Interviewer: The target is uracil-DNA glycosylase, with this sequence: MECENLKKCPFYNDKMDIESGLGQLYKRRYCEGDKTQCARYKVFQTLGREFVPVDLYPNMHERAKKIIEQNK

The starting antibody Fv, numbered sequentially along each chain, is: VH: QVQLVQSGAEVKKPGASVKVSCKAFGYTFTDFDMHWVRQAPGQGLEWVGWINTYNGETKYAQKFQGRVTMTRDTSISTAYMELSRLRSDDTAVYYCARERLEGDTAAMDVWGQGTMVTVSS VL: DIQMTQSPSSVSASVGDRVTIACRASQDVSKVFNWYQQRPGKAPQLLIYAASTLQSGVPSRFSGSGSGTDFTLTINSLQPEDFATYYCQQMLGIPVTFGGGTKLEIK

Co-folded model of the target and the binder:
């Protein structure tokens, strides 16, 4: 399930510093694989773009849960 | 047995270049990326750069940009780091380290024995 | 750059003691955080990855904890072979960065 937000996503477009091997893994797993597991996508779908922090990486599942809980 | 074996110690004069090799044994070389990390005498660990061993893509720490070149030869399972325009503060042990990806994390799980590079007048 | 602040820089302890080493990242690195052991004259060796998972072959007296910015390495029942320097590392961001090291001296 490829993410529909890839054009504007700062993670996918290399605007967030990440170790290169890990960056490629996250793109395959979350951006091009299963968007529903991406921390950024979870916050976006629940709360909207303005709630997605610029430093929230796809793997930050617990941080995404906290953001969602604190803003529902 | 998974192992990284590096080339021997080098003594160089300022302005010269050095090329360090790192040969992989016991695993499929192109399945794991490679890092280079250095350690000056009595000092901590400093990341130099990274190479994708499959496609040859590289990233370098900014302080080495323009002086370091990382390559690999997949036919002999060997990574290389070349550092040019050497200065006395490049004196260090240079390590290659294999990157293992596990879950959503990365670690340097196997290290070479290190190559001492001494730069002296 | 993500700065890794490691403390203490050295510690002196007796065999059997419990030793705790702290490491703080300047920004959230999640669990993409590792500990390395370097014995004198040797290459570093992976000790703990993903903040808390022991590398194969590492004795259970070692443990790691933390997520985000604050991480801890604990050695329970210190042994003579634990004399080494310990380094924390984040691998989420580029450049990859290490703590300054903690030299463990056995009394």
């Amino acid at each position: 399930m490829e993410c529909e937000n890839l054009k504007k996503c700062p993670f996918y477009n290399d605007k967030m510093d990440i170790e290169s091997g890990l960056g490629q893994l996250y793109k395959r797993r979350y951006c091009e694989g299963d968007k529903t597991q991406c921390a950024r996508y979870k916050v976006f779908q629940t709360l909207g773009r303005e709630f997605v922090p610029v430093d929230l990486y796809p793997n930050m599942h617990e941080r995404a849960k906290k953001i969602i809980e604190q803003n529902k | 047995q998974v192992q990284l074996v590096q080339s021997g110690a080098e003594v160089k004069k300022p302005g010269a270049s050095v090329k360090v090799s790192c040969k992989a044994f016991g695993y499929t070389f192109t399945d794991f990326d490679m890092h280079w990390v250095r350690q000056a005498p009595g000092q901590g660990l400093e990341w130099v750069g990274w190479i994708n061993t499959y496609n040859g893509e590289t990233k370098y720490a900014q302080k080495f940009q323009g002086r370091v070149t990382m390559t690999r030869d997949t036919s002999i399972s060997t990574a290389y780091m070349e550092l040019s325009r050497l200065r006395s503060d490049d004196t260090a042990v240079y390590y290659c380290a294999r990157e293992r990806l596990e879950g959503d994390t990365a670690a340097m799980d196997v290290w070479g024995q290190g190559t001492m590079v001494t730069v002296s007048s | 750059d993500i700065q890794m602040t490691q403390s203490p820089s050295s510690v002196s302890a007796s065999v059997g003691d419990r030793v705790t080493i702290a490491c703080r990242a300047s920004q959230d690195v999640s669990k993409v955080f590792n500990w390395y052991q370097q014995r004198p004259g040797k290459a570093p060796q992976l000790l703990i990855y993903a903040a808390s998972t022991l590398q194969s072959g590492v004795p259970s007296r070692f443990s790691g904890s933390g997520s985000g910015t604050d991480f801890t390495l604990t050695i329970n029942s210190l042994q003579p072979e634990d004399f080494a320097t310990y380094y924390c590392q984040q691998m989420l961001g580029i450049p990859v960065t290490f703590g300054g090291g903690t030299k463990l001296e056995i009394k």

Designer: Every structure and effect here comes from a computer prediction, and nothing is measured in a lab.

Interviewer: The first design is light V96N, in CDR-L3, where the valine only grazes target Glu19. What happens?

Designer: Predicted binding is about the same, so the parent sequence keeps valine. The asparagine grazes Glu19 too, and although heavy Leu101 loses its packing against target Leu25, that makes little difference overall.

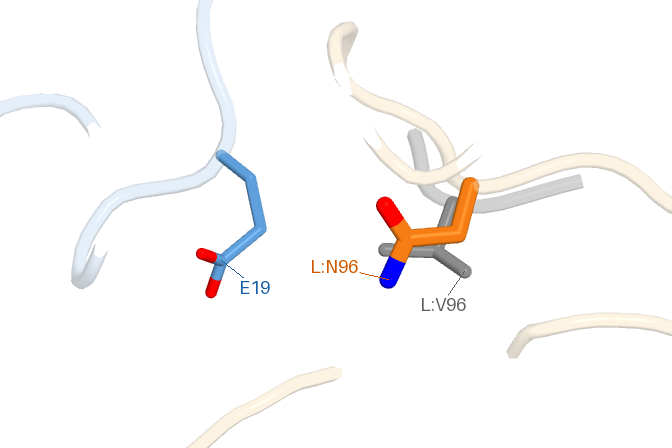
Light V96N beside target Glu19, with the old side chain in gray, the new one in orange and target residues in blue. In every panel, a dashed line is a polar contact in that particular model; a bond that most other predictions lack is treated as absent in the text.

Interviewer: Heavy Ala106, in CDR-H3, rests against target Leu22. What does A106R do?

Designer: It is predicted to weaken binding greatly, and alanine stays. No reliable pose emerges, so there are no new contacts to read. A long, charged side chain probably fits poorly where a methyl group meets a leucine.

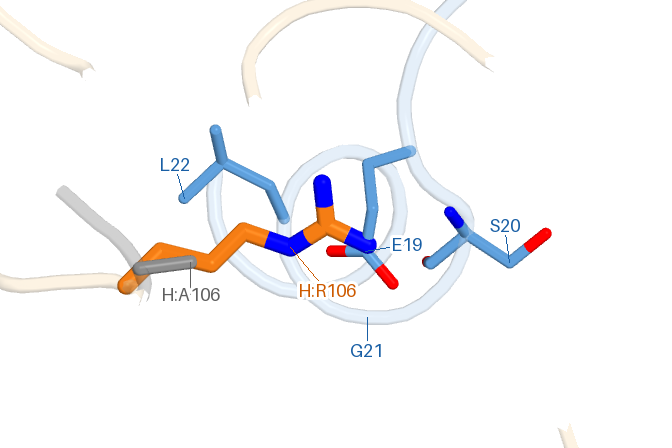
Heavy A106R laid onto the parent's pose, with target Glu19, Ser20, Gly21 and Leu22.

Interviewer: Light Ile94, in CDR-L3, lies against target Ile18 and Glu19. How does I94S fare?

Designer: This replacement is predicted to strengthen binding greatly, and the design becomes the parent sequence. Serine packs against Ile18 but no longer against Glu19. Meanwhile heavy Trp50 gains contact with target Gly21 and Gln24, and heavy Asn52 forms a hydrogen bond to that glutamine. The smaller residue may let the target settle closer to the heavy chain.

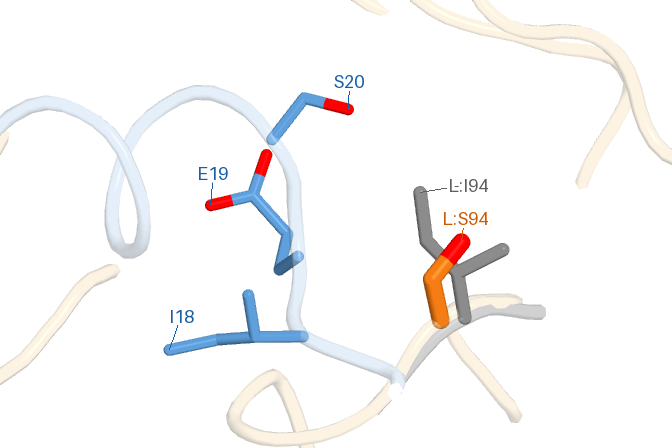
Light I94S with target Ile18, Glu19 and Ser20.

Interviewer: Heavy Trp50, in CDR-H2, now covers target Ser20, Gly21 and Gln24. What about W50E?

Designer: Binding is predicted to weaken sharply, so tryptophan remains. The glutamate merely brushes target Arg28. Hydrogen bonds from heavy Glu57 to target Gln24 and from light Ser30 to target Asn59 disappear, as does the packing of light Val32 against target Leu22. Losses on both chains suggest that the broad ring helps position the whole target.

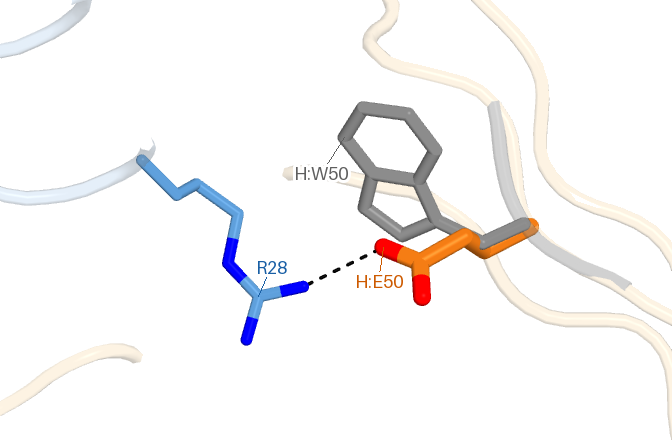
Heavy W50E with target Arg28, the old binder laid onto the new pose.

Interviewer: Light Leu92, in CDR-L3, contacts target Tyr57 and shares a backbone hydrogen bond with target Glu19. What follows from L92D?

Designer: A large weakening of binding is predicted, and leucine is kept. The complex cannot be placed with confidence. My inference is that aspartate puts a charge where the aromatic ring is better served by a nonpolar neighbour.

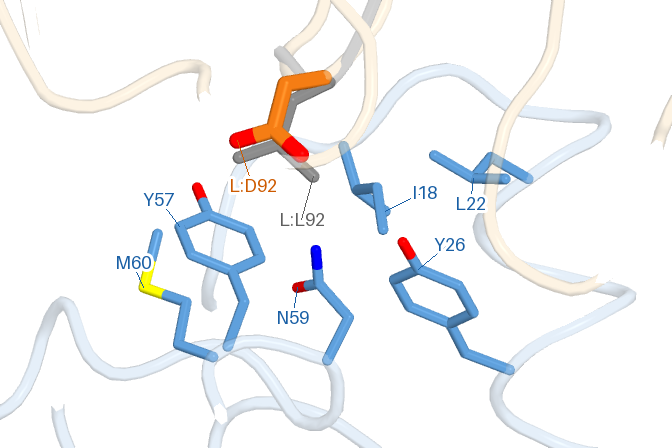
Light L92D laid onto the parent's pose, with target Ile18, Leu22, Tyr26, Tyr57, Asn59 and Met60.

Interviewer: Next door, light Gly93 skims target Asp17, Ile18 and Glu19. What does G93M bring?

Designer: It is predicted to strengthen binding and joins the parent sequence. Methionine packs against target Asp17 and Tyr57, although light Ser94 gives up its packing with Ile18. The flexible side chain likely covers surface that glycine cannot reach.

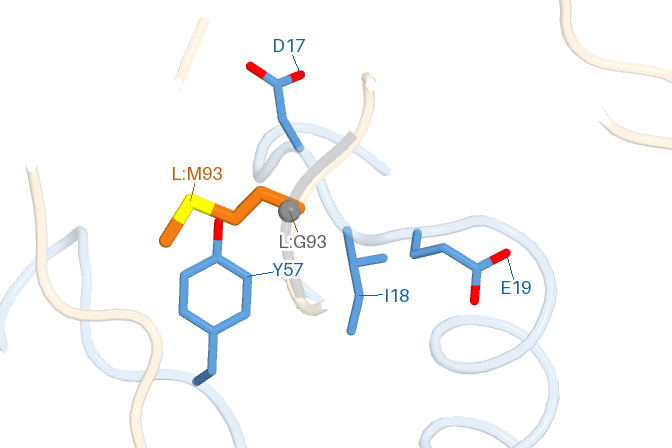
Light G93M with target Asp17, Ile18, Glu19 and Tyr57.

Interviewer: Heavy Thr105, in CDR-H3, is in faint contact with target Leu22. And T105V?

Designer: Modelled binding is essentially unchanged, so threonine stays. Valine has a similar shape and meets Leu22 just as lightly, which suggests that the hydroxyl matters little here.

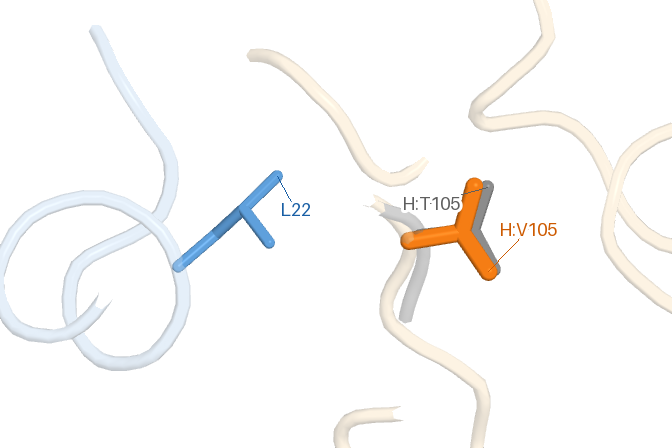
Heavy T105V with target Leu22.

Interviewer: Heavy Lys59, in CDR-H2, just reaches target Ser20. How does K59L compare?

Designer: The replacement is predicted to weaken binding and is dropped. Leucine also just reaches Ser20, while heavy Trp50 loses its packing with target Gly21. The effect may be indirect, since the contacts at the position itself don't explain it.

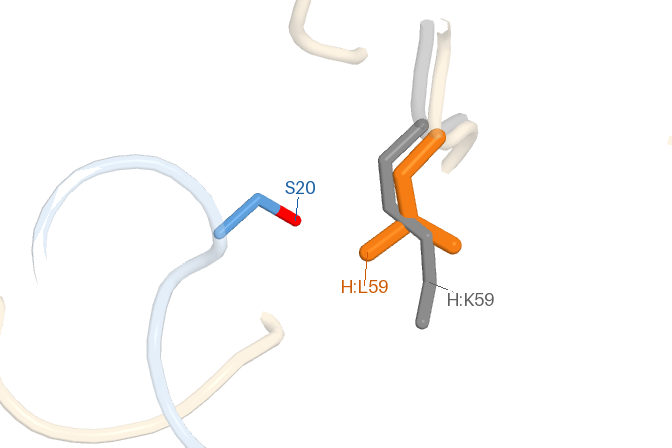
Heavy K59L with target Ser20.

Interviewer: Light Met91, in CDR-L3, sits against target Glu19. What happens with M91W?

Designer: It is predicted to weaken binding substantially, and methionine is retained. Tryptophan hydrogen-bonds to Glu19 and packs against both it and target Leu22. However, heavy His35 comes away from Glu19, and heavy Trp50 from target Gly21 and Gln24. The bulky ring seems to gain its local contacts at the heavy chain's expense.

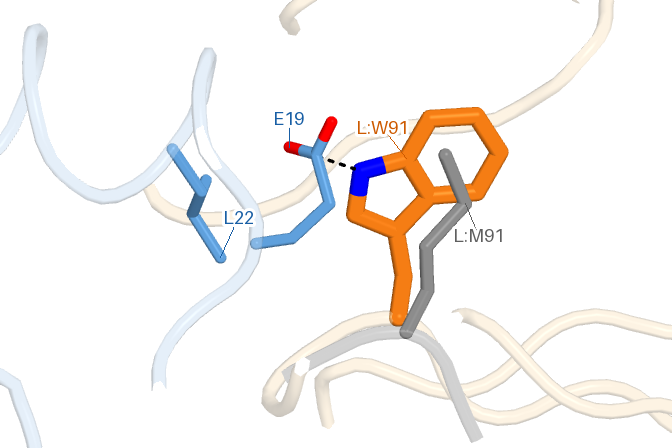
Light M91W with target Glu19 and Leu22.

Interviewer: In the current parent sequence, light Ser94 makes a backbone-to-backbone hydrogen bond with target Asp17. What about S94T?

Designer: Much weaker binding is predicted, so serine stays. Threonine lacks that bond and packs against target Glu19, while heavy Trp50 loses target Gly21 and Gln24. Threonine branches at its beta carbon, as isoleucine does, and that added methyl may be enough to hold the target away.

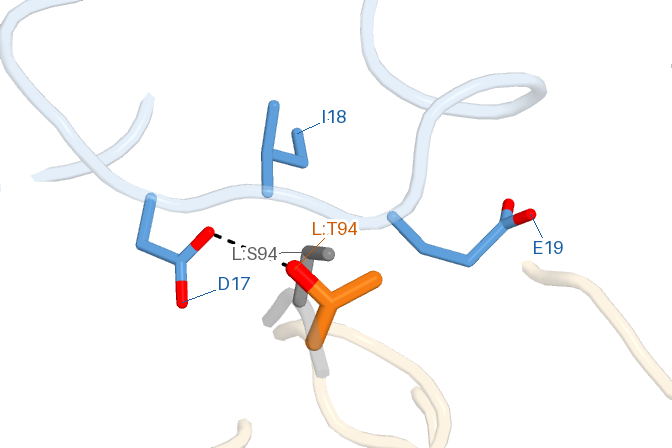
Light S94T with target Asp17, Ile18 and Glu19.

Interviewer: Heavy Tyr54, in CDR-H2, has no consistent contact with the target. What does Y54K do?

Designer: This design is predicted to strengthen binding and becomes the parent sequence. Lysine finds no lasting partner on the target either, so the contacts leave the gain unexplained.

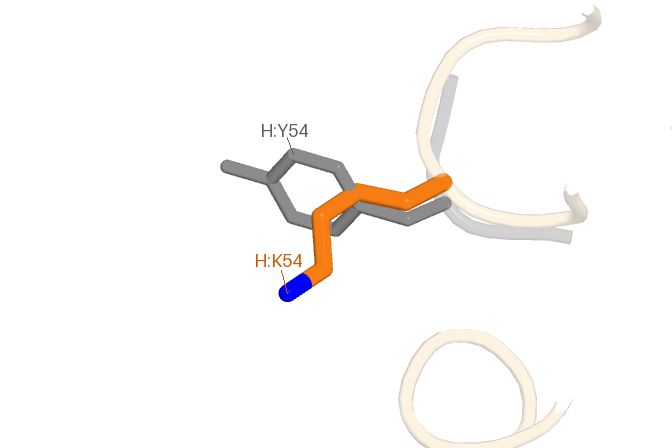
Heavy Y54K, with no target residue near enough to be drawn.

Interviewer: With heavy Lys54 in place, light Met91 still lies against target Glu19. How does M91W fare in this background?

Designer: Again it is predicted to weaken binding greatly, and it is not carried forward. Tryptophan packs against Glu19 and hydrogen-bonds to it, and heavy Lys59 gains packing with target Ser20. Yet heavy His35 and Trp50 lose the same contacts as before, which supports the idea that the ring is too large for this spot.

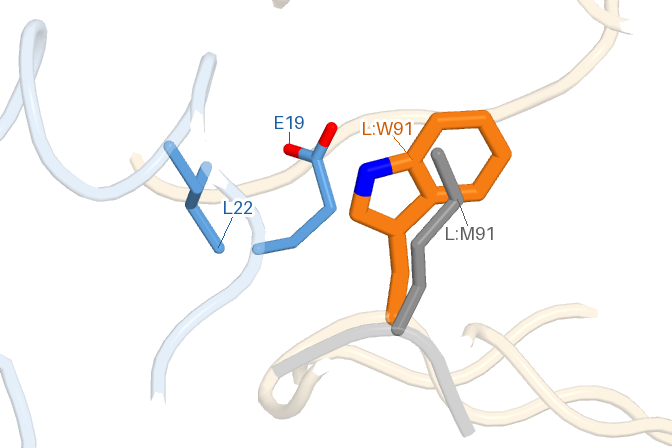
Light M91W in the heavy Lys54 background, with target Glu19 and Leu22.

Interviewer: Heavy Gly103, in CDR-H3, hydrogen-bonds through its backbone to target Arg29. What comes of G103D?

Designer: Predicted binding holds about level, and the parent sequence keeps glycine. The hydrogen bond goes, and aspartate only grazes Arg29 without forming a salt bridge. A loose attraction between the opposite charges might offset the lost bond.

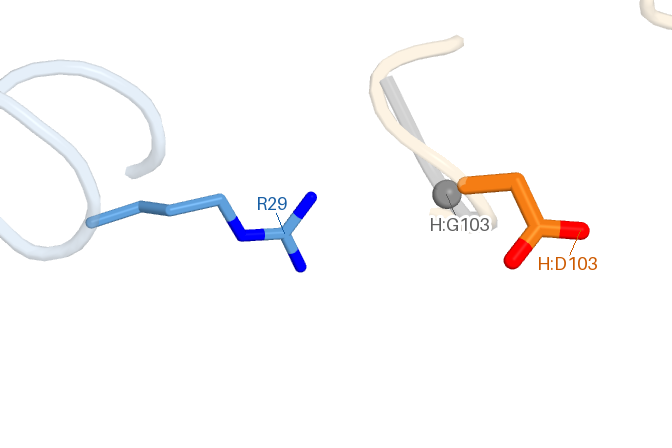
Heavy G103D with target Arg29.

Interviewer: Light Asp28, in CDR-L1, lightly touches target Met60 and Arg63. What is the effect of D28R?

Designer: It is predicted to weaken binding, so aspartate remains. The new arginine packs against Arg63, bringing positive charges together, and light Ser94 loses its backbone bond to target Asp17. Repulsion plausibly outweighs the added contact.

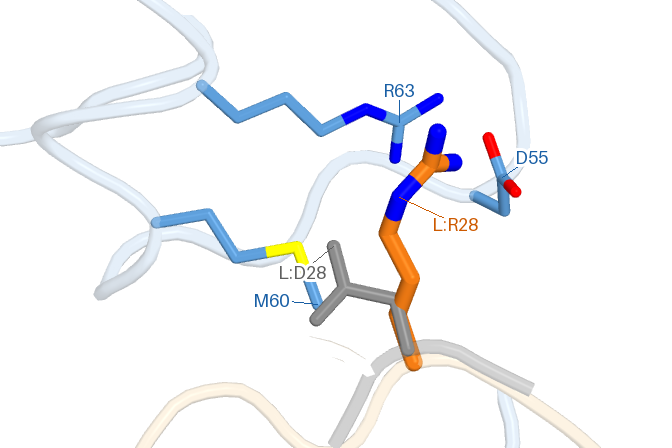
Light D28R with target Asp55, Met60 and Arg63.

Interviewer: Light Ser94 still has that backbone bond to target Asp17 in the parent sequence. What does S94I do?

Designer: Binding is predicted to weaken by a wide margin, and serine is kept. Isoleucine preserves the bond and packs against target Asp17, Ile18 and Glu19. But heavy Trp50 loses target Gly21 and Gln24, and light Met91 loses Glu19. As with threonine, a branched side chain pressing on Glu19 appears to spoil the fit elsewhere.

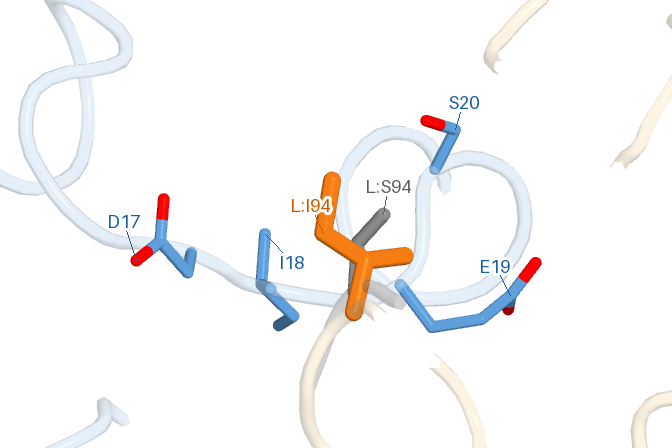
Light S94I with target Asp17, Ile18, Glu19 and Ser20.

Interviewer: Which design comes out best overall?

Designer: The one with light I94S + light G93M + heavy Y54K, which is predicted to bind far more strongly than the start and has a confidently modelled interface. Its sequence is: VH: QVQLVQSGAEVKKPGASVKVSCKAFGYTFTDFDMHWVRQAPGQGLEWVGWINTKNGETKYAQKFQGRVTMTRDTSISTAYMELSRLRSDDTAVYYCARERLEGDTAAMDVWGQGTMVTVSS VL: DIQMTQSPSSVSASVGDRVTIACRASQDVSKVFNWYQQRPGKAPQLLIYAASTLQSGVPSRFSGSGSGTDFTLTINSLQPEDFATYYCQQMLMSPVTFGGGTKLEIK

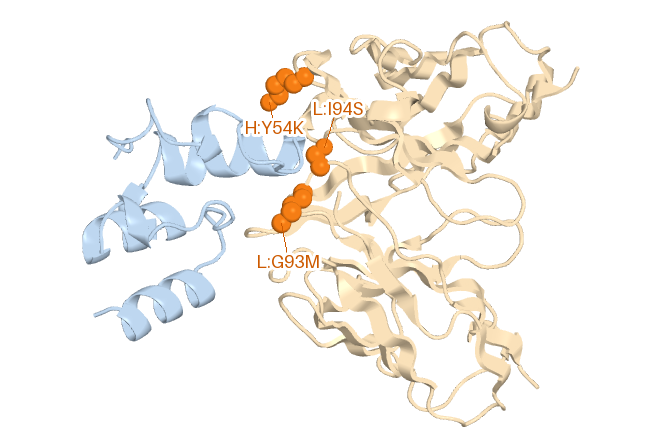
The whole final complex, with the target in pale blue, the binder in pale orange and the side chains that differ from the start as orange spheres.

Interviewer: What does this target want from a binder?

Designer: The predictions favor a close fit of both chains around the target stretch from Asp17 to Gln24. They prefer a broad aromatic ring at heavy 50, over target Ser20, Gly21 and Gln24, with polar heavy Asn52 and Glu57 bonding to that glutamine. In CDR-L3 they favor flexible methionine at light 91, nonpolar side chains at light 92 and 93 against target Tyr57, and a small, unbranched serine at light 94.

In CDR-H3, a small residue suits heavy 106, which joins heavy Leu101 and light Val32 around target Leu22. Heavy Asp104 forms a salt bridge with target Arg29 and hydrogen bonds to target Tyr26, Tyr30 and His61, though no replacement tests its importance. At the edges, lysine is preferred over tyrosine at heavy 54 and over leucine at heavy 59, for unclear reasons.

The predictions argue against charged replacements at heavy 50, heavy 106 and light 92, a positive charge beside target Arg63, a bulky ring at light 91 and branching at light 94. Around target Glu19, they favor side chains that leave the heavy chain's packing intact over larger ones that make more contacts of their own.